# Reshaping a nanobody against an archaeal TIGR04076 protein

The target is a TIGR04076 family protein, or possibly one domain of it, from an unclassified Candidatus Bathyarchaeota archaeon. Every structure and binding outcome here is a prediction from modeled complexes, with nothing measured.

Target sequence: MKSYKLIGKIVKVEGECVARHHIGEEFDLTLYSEKADKFPRTPNVCGFLYNAIFPYLVALQFGGVFSWEKDKDKFLAGCPDNYKVVIEIRRVRT

Starting nanobody: DVQLQESGGGLVQAGGSLRLSCAASGSVRSFLVMGWWRQAPGKEREFVARIDILGDTYLADSVKGRFTISIDSAENTLALQMNRLKPEDTAVYYCFAHGSGLYWGQGTQVTVSS

Here is the predicted structure of the unmutated complex.
């Protein structure tokens, strides 16, 4: 089974984010570390953002691809407030 | 509920141009990705082009250099400019959008005669 690290980077913030996210913030969004055999705790990310991106984290963590993307290891997701905060999730093979 | 409506399809001679448009029931800027897929008779639906919320574009190799994808903010539409059309571009072209889900238009026919 392939092992992946998921890294999120905030790439857009429109207006003010109540959770105070800013462009350039990076987070380790890895859901499962096969090498460490554990489920890491979530990083300090806005709960609404995390909830909205979680299904895509699952897809990416376990080998999913999005056929409309040039880079199969990158995916844009965003907060439920009309994507005022956009996060780029990058899949890195470990 | 998201609704997408394509327009601009038709019959064109090889070498010609067409411009497709896709209107959304909401703002075209409220999607993470918008783009185009196409399906020729008897073939699987294939990716054509997409533009993301950051303005970055990606086009399939078969259409690079001939097609351009853009957002028209004034008209609130997604556009596909298709130049130097070939008979193999003949297909139903579908607008798609990705955000809270994956949404499709009903398609518009493009026919390129030799």
């Amino acid at each position: 089974m392939k092992s992946y690290k998921l890294i999120g980077k905030i790439v857009k913030v429109e207006g003010e984010c109540v959770a105070r996210h800013h462009i350039g913030e990076e987070f380790d969004l890895t859901l499962y570390s096969e090498k460490a055999d554990k489920f890491p705790r979530t990083p300090n990310v806005c709960g609404f953002l995390y909830n909205a991106i979680f299904p895509y984290l699952v897809a990416l963590q376990f080998g999913g691809v999005f056929s409309w993307e040039k880079d199969k290891d990158k995916f844009l997701a965003g907060c439920p407030d009309n994507y005022k905060v956009v996060i780029e999730i990058r899949r890195v093979r470990t | 509920d998201v609704q997408l409506q394509e327009s601009g399809g038709g019959l064109v001679q090889a070498g010609g141009s067409l411009r497709l448009s896709c209107a959304a029931s909401g703002s075209v800027r409220s999607f993470l990705v918008m783009g185009w897929w196409r399906q020729a008779p008897g073939k699987e639906r294939e990716f054509v082009a997409r533009i993301d919320i950051l303005g970055d574009t990606y086009l399939a190799d078969s259409v690079k250099g001939r097609f351009t994808i853009s957002i028209d903010s004034a008209e609130n539409t997604l556009a596909l400019q298709m130049n130097r059309l070939k008979p193999e571009d003949t297909a139903v072209y579908y607008c798609f959008a990705h955000g809270s889900g994956l949404y499709w238009g009903q398609g518009t026919q493009v026919t390129v005669s030799s």

Numbering runs straight along each chain and follows no antibody scheme. The starting design gathers around the target's loop residue W68, touching it with V33, F47, R50, Y58, F96, H98 and L102. Binder R50 also forms a salt bridge with target E69. Nearby, binder L32, D52, I53 and L54 cover the target's strand residues V11, L76, A77 and V86 and its loop residue Y83, while the CDR3 backbone hydrogen-bonds to target Y56 and Y83.

Each trial alters the working design, the best so far. Substituted residues are always the binder's, and the partners they touch are the target's.

Trial 1. F96W enlarges a CDR3 ring that rests against W68. Computed binding is essentially unchanged, and F96 stays. The tryptophan still meets W68, and binder W37 shifts there from S67, but binder V33 and L102 let go. The larger ring seems only to redistribute contacts.

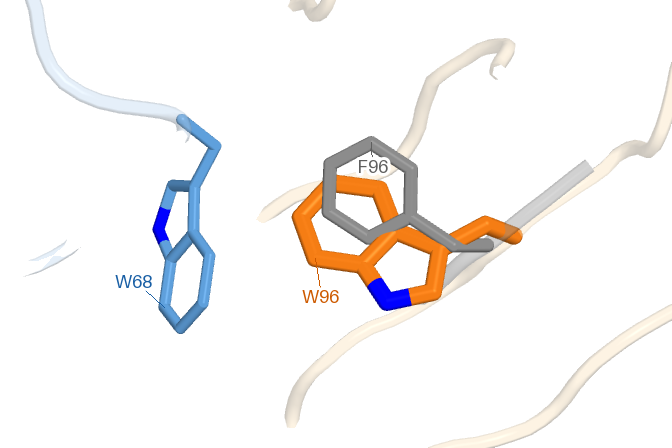
F96W beside target W68, with the old side chain gray, the new one orange and target residues blue. Only one of the repeated predictions is pictured each time, with dashes for its possible hydrogen bonds; only those that persist from model to model count as bonds in the text.

Trial 2. R50K and L54F both fall in CDR2. R50 pairs with E69, lies against W68 and hydrogen-bonds to its backbone, while L54 touches V11 and L76. The pair is predicted to weaken binding sharply. The model cannot place this binder reliably, so the cause is uncertain: lysine may lack arginine's reach and hydrogen bonding, or phenylalanine may be too bulky.

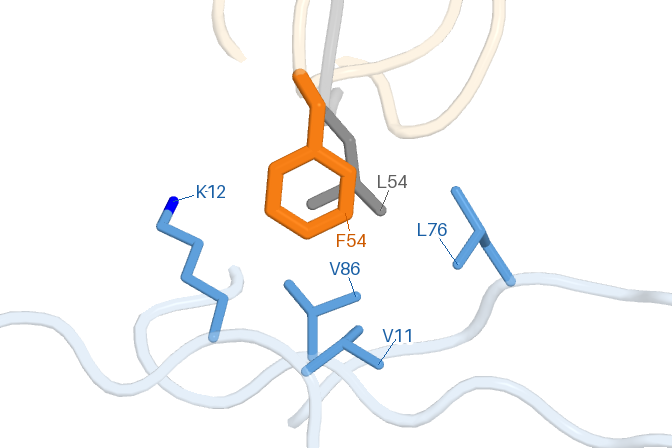
L54F with target V11, K12, L76 and V86.

Trial 3. V33M lengthens a CDR1 residue touching W68, and S100L replaces a CDR3 serine whose backbone bonds to Y83. This variant is less likely to bind, by the model. No dependable pose emerges to show whether either larger side chain causes crowding.

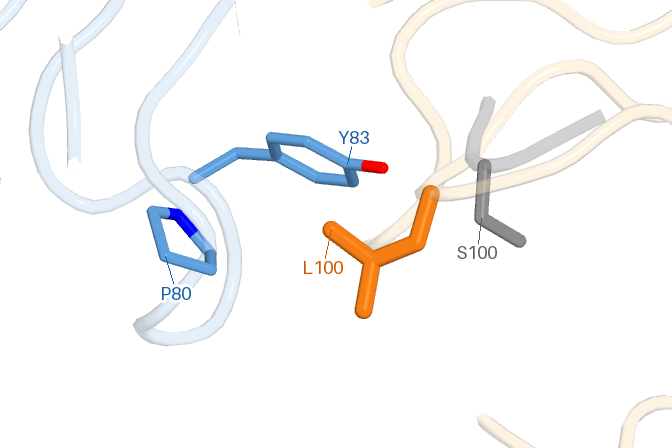
S100L near target P80 and Y83.

Trial 4. D56R reverses the charge of a CDR2 residue with no steady partner, and L102P alters a CDR3 contact with W68. Computed binding goes up, and both substitutions enter the working design. R56 forms a salt bridge with E88, which the negative aspartate could not do, and P102 stays against W68. Binder H98 also gains a hydrogen bond to the backbone of target L76, and binder F47 moves from W68 to K70. The new charge pair is a plausible reason, though proline's stiffening of the loop could contribute.

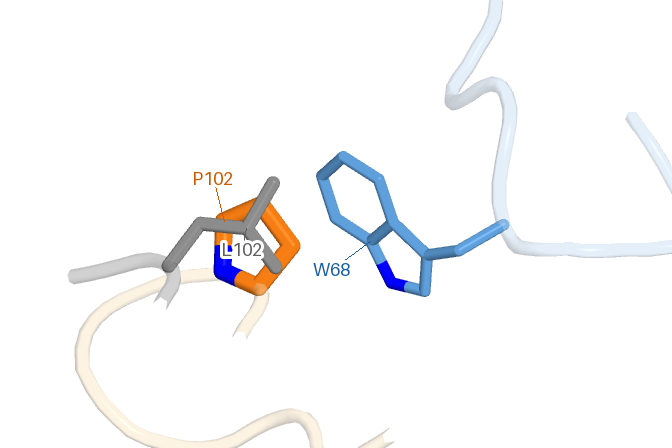
L102P next to target W68.

Trial 5. V33T makes polar a valine that now only grazes E69 and L76, while D52E lengthens a CDR2 aspartate lying against L76. The result scores far below the working design. The binder has no trustworthy placement, so contacts cannot tell which substitution matters.

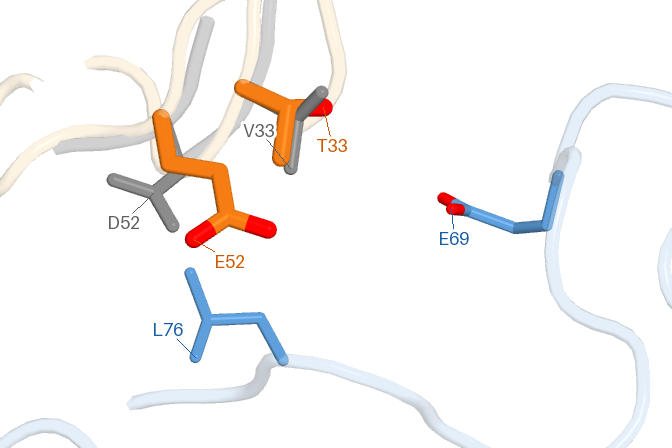
V33T and D52E with target E69 and L76.

Trial 6. Y58E swaps a CDR2 tyrosine resting against K70 for an acid. The change is computed to be favorable and is carried forward. E58 only brushes K70 here, and binder S100 loses its backbone bond to Y83, so direct contacts explain little. Attraction to the positive lysine is a reasonable guess, and later models do show a salt bridge between them.

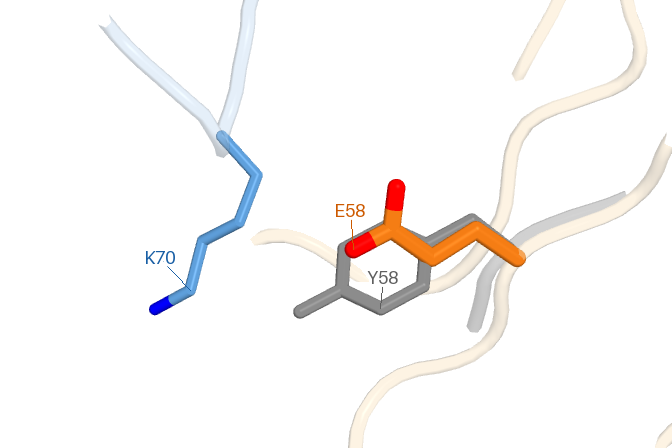
Y58E beside target K70.

Trial 7. D52Y puts a large ring where aspartate meets L76. Computed binding drops steeply, and the model finds no convincing pose. Since this substitution comes alone, it suggests that the position has little spare room or depends on the aspartate's chemistry.

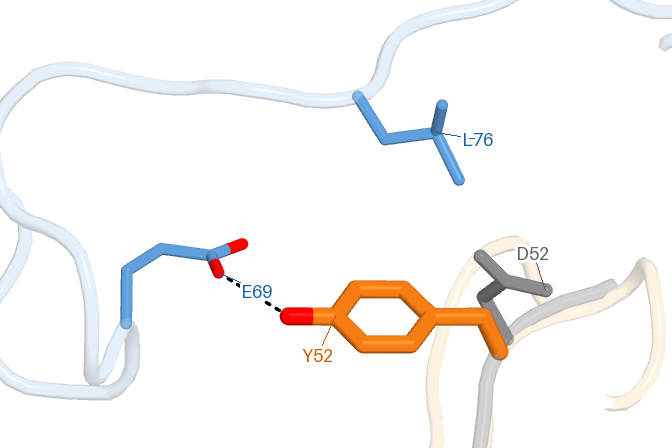
D52Y with target E69 and L76.

Trial 8. D52E again extends the residue against L76, this time with R56P, which replaces the arginine paired with E88. This design is much less likely to bind, by the model, and its placement is unresolved. Proline cannot make the salt bridge and may distort CDR2. Every variant with position 52 enlarged has also fared badly, though glutamate has not been tried alone.

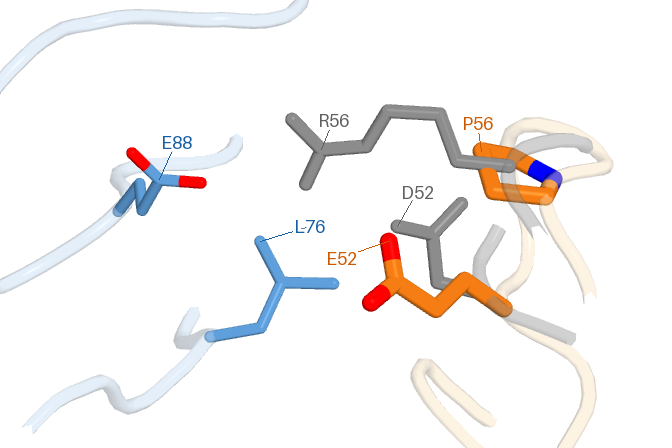
D52E and R56P with target L76 and E88.

Trial 9. L54I reshapes a leucine now touching V11 and K12. H98R replaces a histidine that contacts W68 and F75 and bonds to the L76 backbone. Together they are predicted to strengthen binding, and both join the working design. I54 keeps the same partners. R98 retains F75 and the backbone bond but trades W68 for a salt bridge with E69. A long, positive side chain seems well suited to this acidic loop residue, although isoleucine may share the credit.

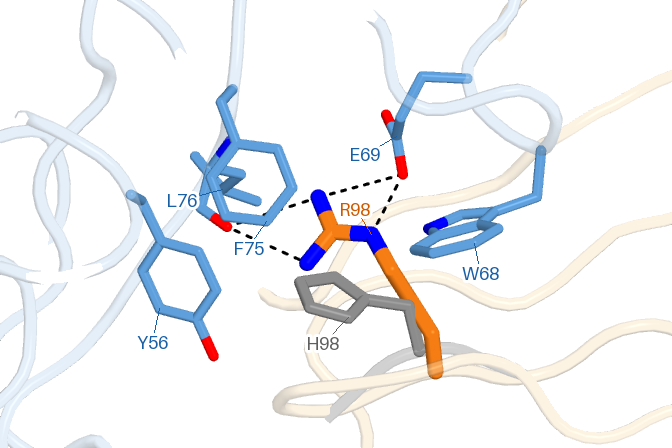
H98R among target Y56, W68, E69, F75 and L76.

Trial 10. I53L rearranges a CDR2 side chain touching Y83 and V86, and R98F replaces the arginine engaging E69, F75 and L76. Computed binding goes down heavily. L53 keeps Y83 but exchanges V86 for K12. F98 nestles among Y56, W68 and F75, giving up both the salt bridge and the L76 bond. Aromatic contact apparently does not repay those losses, and the shift at 53 may add to the cost.

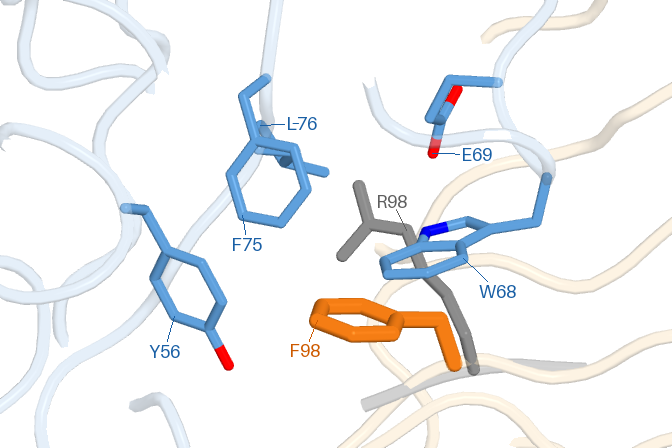
R98F with target Y56, W68, E69, F75 and L76.

Trial 11. I53Q offers Y83 and V86 a polar neighbor in place of isoleucine. It is computed to be unfavorable. Glutamine hydrogen-bonds to K12 and leaves both former partners, suggesting that nonpolar contact is worth more here than the new bond.

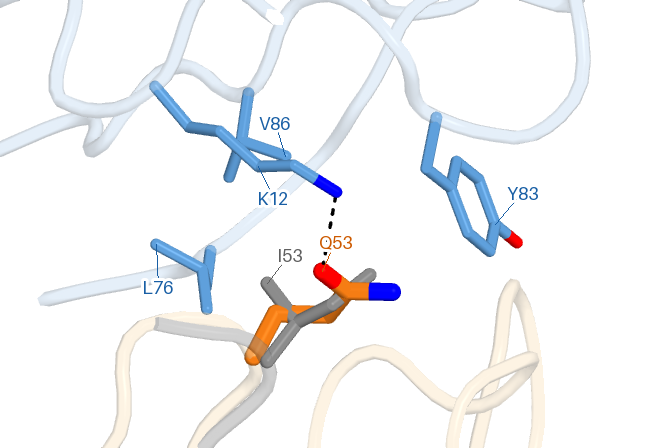
I53Q with target K12, L76, Y83 and V86.

Trial 12. R98F again replaces the arginine paired with E69, now alongside S100P, at a serine whose backbone currently bonds to Y56. The variant scores below the working design. P100 preserves that bond, and F98 returns to Y56, W68 and F75. The arginine's missing links to E69 and L76 are the likelier explanation.

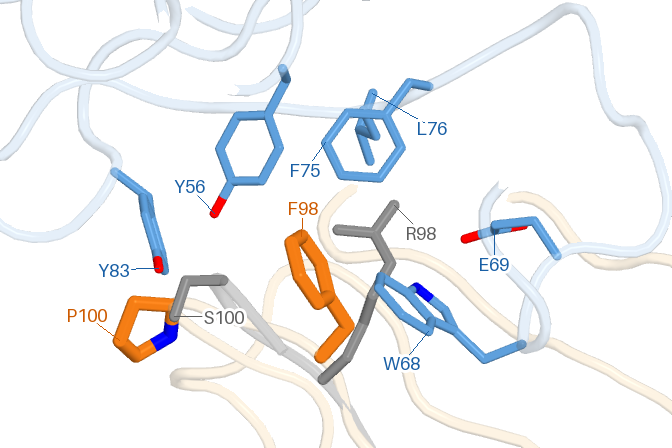
R98F and S100P with target Y56, W68, E69, F75, L76 and Y83.

Trial 13. L32Q and V33L change adjacent CDR1 residues. L32 sits against L76, A77, Y83 and V86, whereas V33 just skims L76. The pair is predicted to weaken binding greatly. Q32 loses V86, L33 makes only faint contact with E69, and binder R50 loses its salt bridge to E69. A polar group on a nonpolar patch, extra bulk near the bridge, or both could be responsible.

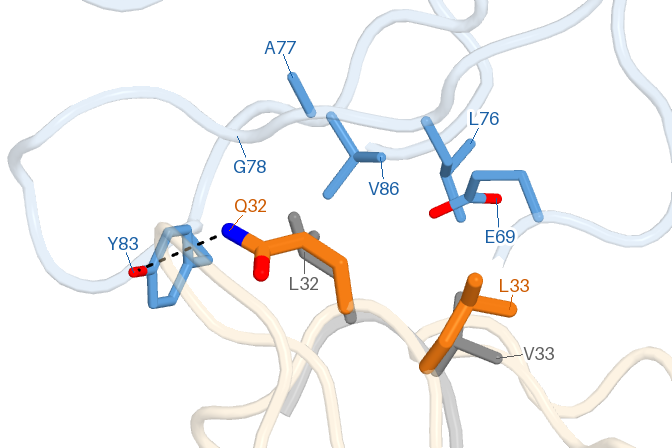
L32Q and V33L with target E69, L76, A77, G78, Y83 and V86.

Trial 14. G99S adds a small side chain to a CDR3 glycine in slight contact with Y83. Computed binding holds about level, and glycine stays. Serine fits against Y83 more fully, so there seems to be room but little to gain.

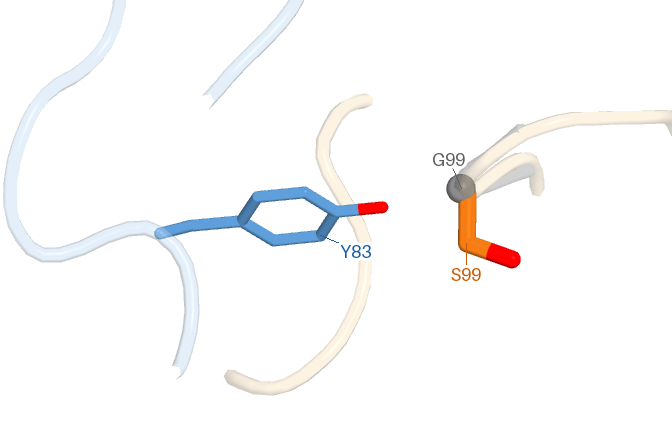
G99S beside target Y83.

Trial 15. E58D shortens the acid paired with K70, and R98N shortens and neutralizes the residue engaging E69, F75 and L76. The model rates this design less likely to bind. D58 keeps its salt bridge. N98 manages a hydrogen bond to E69 but loses F75 and L76, and binder S100 releases Y56. This points toward position 98, without isolating it.

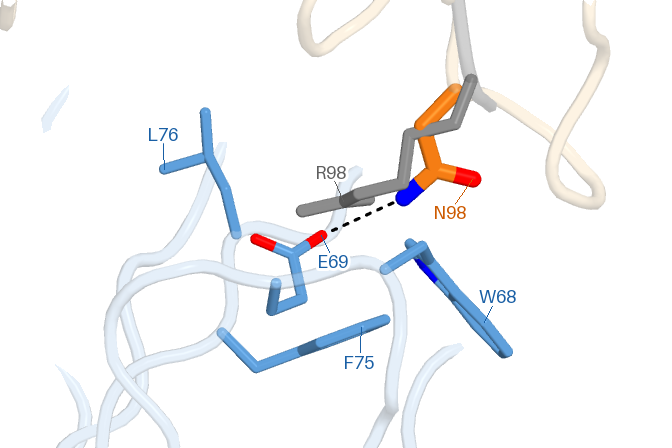
R98N with target W68, E69, F75 and L76.

Trial 16. L32A trims the leucine spanning L76, A77, Y83 and V86. This is computed to be strongly unfavorable. Alanine reaches only Y83, and a new backbone bond from binder G99 to Y83 does not compensate. The leucine's nonpolar bulk appears central to covering this patch.

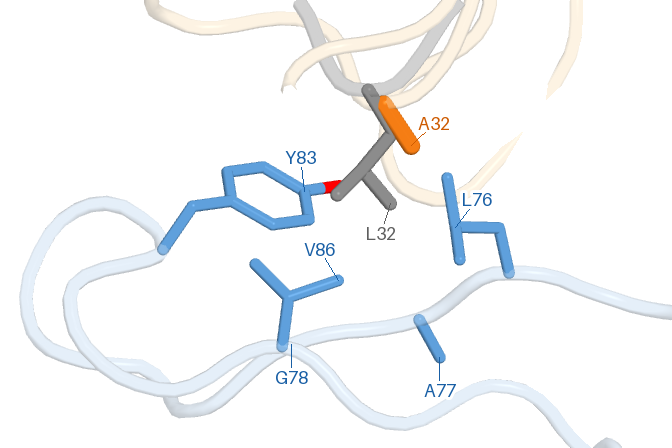
L32A with target L76, A77, G78, Y83 and V86.

Trial 17. R56H and R98Y replace the arginines paired with E88 and E69, respectively. The result scores far below the working design. H56 finds no lasting partner. Y98 lies among Y56, W68 and F75 and hydrogen-bonds to Y56, but drops E69 and L76. Losing both salt bridges probably outweighs the aromatic contacts.

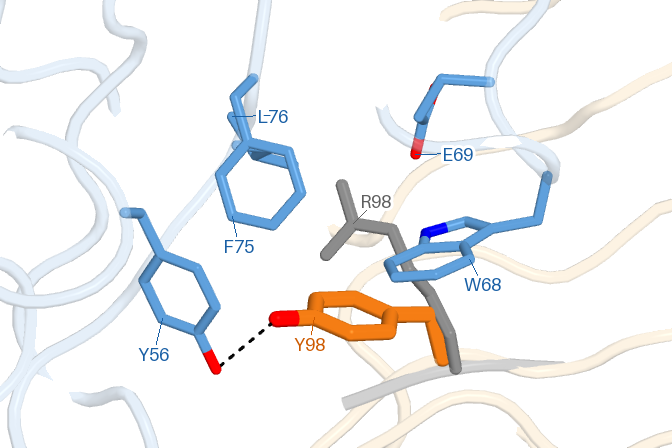
R98Y with target Y56, W68, E69, F75 and L76.

Trial 18. S100Q lengthens the serine whose backbone bonds to the target's helix residue Y56. Predicted binding is about the same, and serine stays. Glutamine leans against Y56 in place of the hydrogen bond, apparently an even exchange.

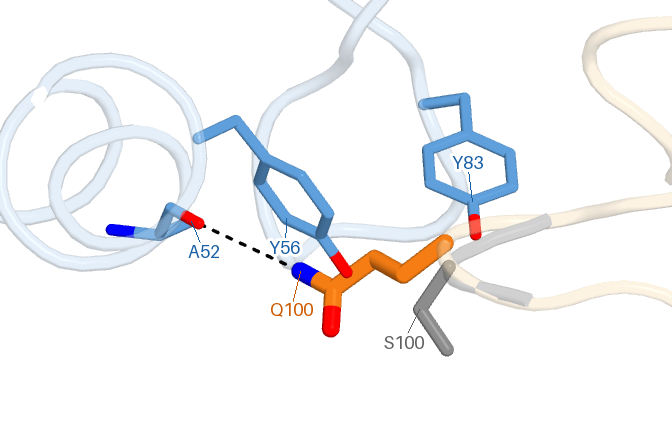
S100Q near target A52, Y56 and Y83.

The best design overall comes from trial 9 and carries L54I, D56R, Y58E, H98R and L102P. It is far more likely to bind than the start, by the model, although confidence in its interface is only moderate.

Final nanobody: DVQLQESGGGLVQAGGSLRLSCAASGSVRSFLVMGWWRQAPGKEREFVARIDIIGRTELADSVKGRFTISIDSAENTLALQMNRLKPEDTAVYYCFARGSGPYWGQGTQVTVSS

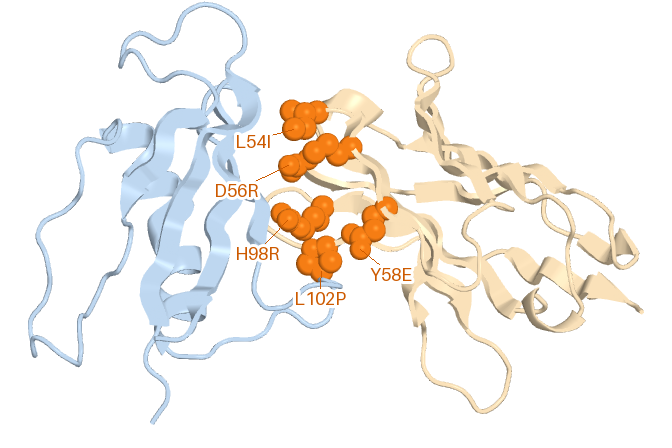
The final complex, with the target pale blue, the binder pale orange and side chains that differ from the start as orange spheres.

The predictions favor a binder that combines nonpolar cover with matched charges. Binder L32 and I53 supply branched, nonpolar side chains for the target's L76, A77, Y83 and V86 patch, with I54 against V11 and K12. Binder W37, F96 and P102 surround target W68. Arginines at binder positions 50 and 98 pair with target E69, another at 56 reaches E88, and an acid at 58 faces K70.

The predictions also argue against shrinking L32, putting polar residues at 32 or 53, enlarging D52, or trading the arginines for aromatic or shorter side chains, though several of these lessons rest on paired substitutions. Binder positions 96, 99 and 100 tolerate tryptophan, serine and glutamine, respectively, with no clear computed gain.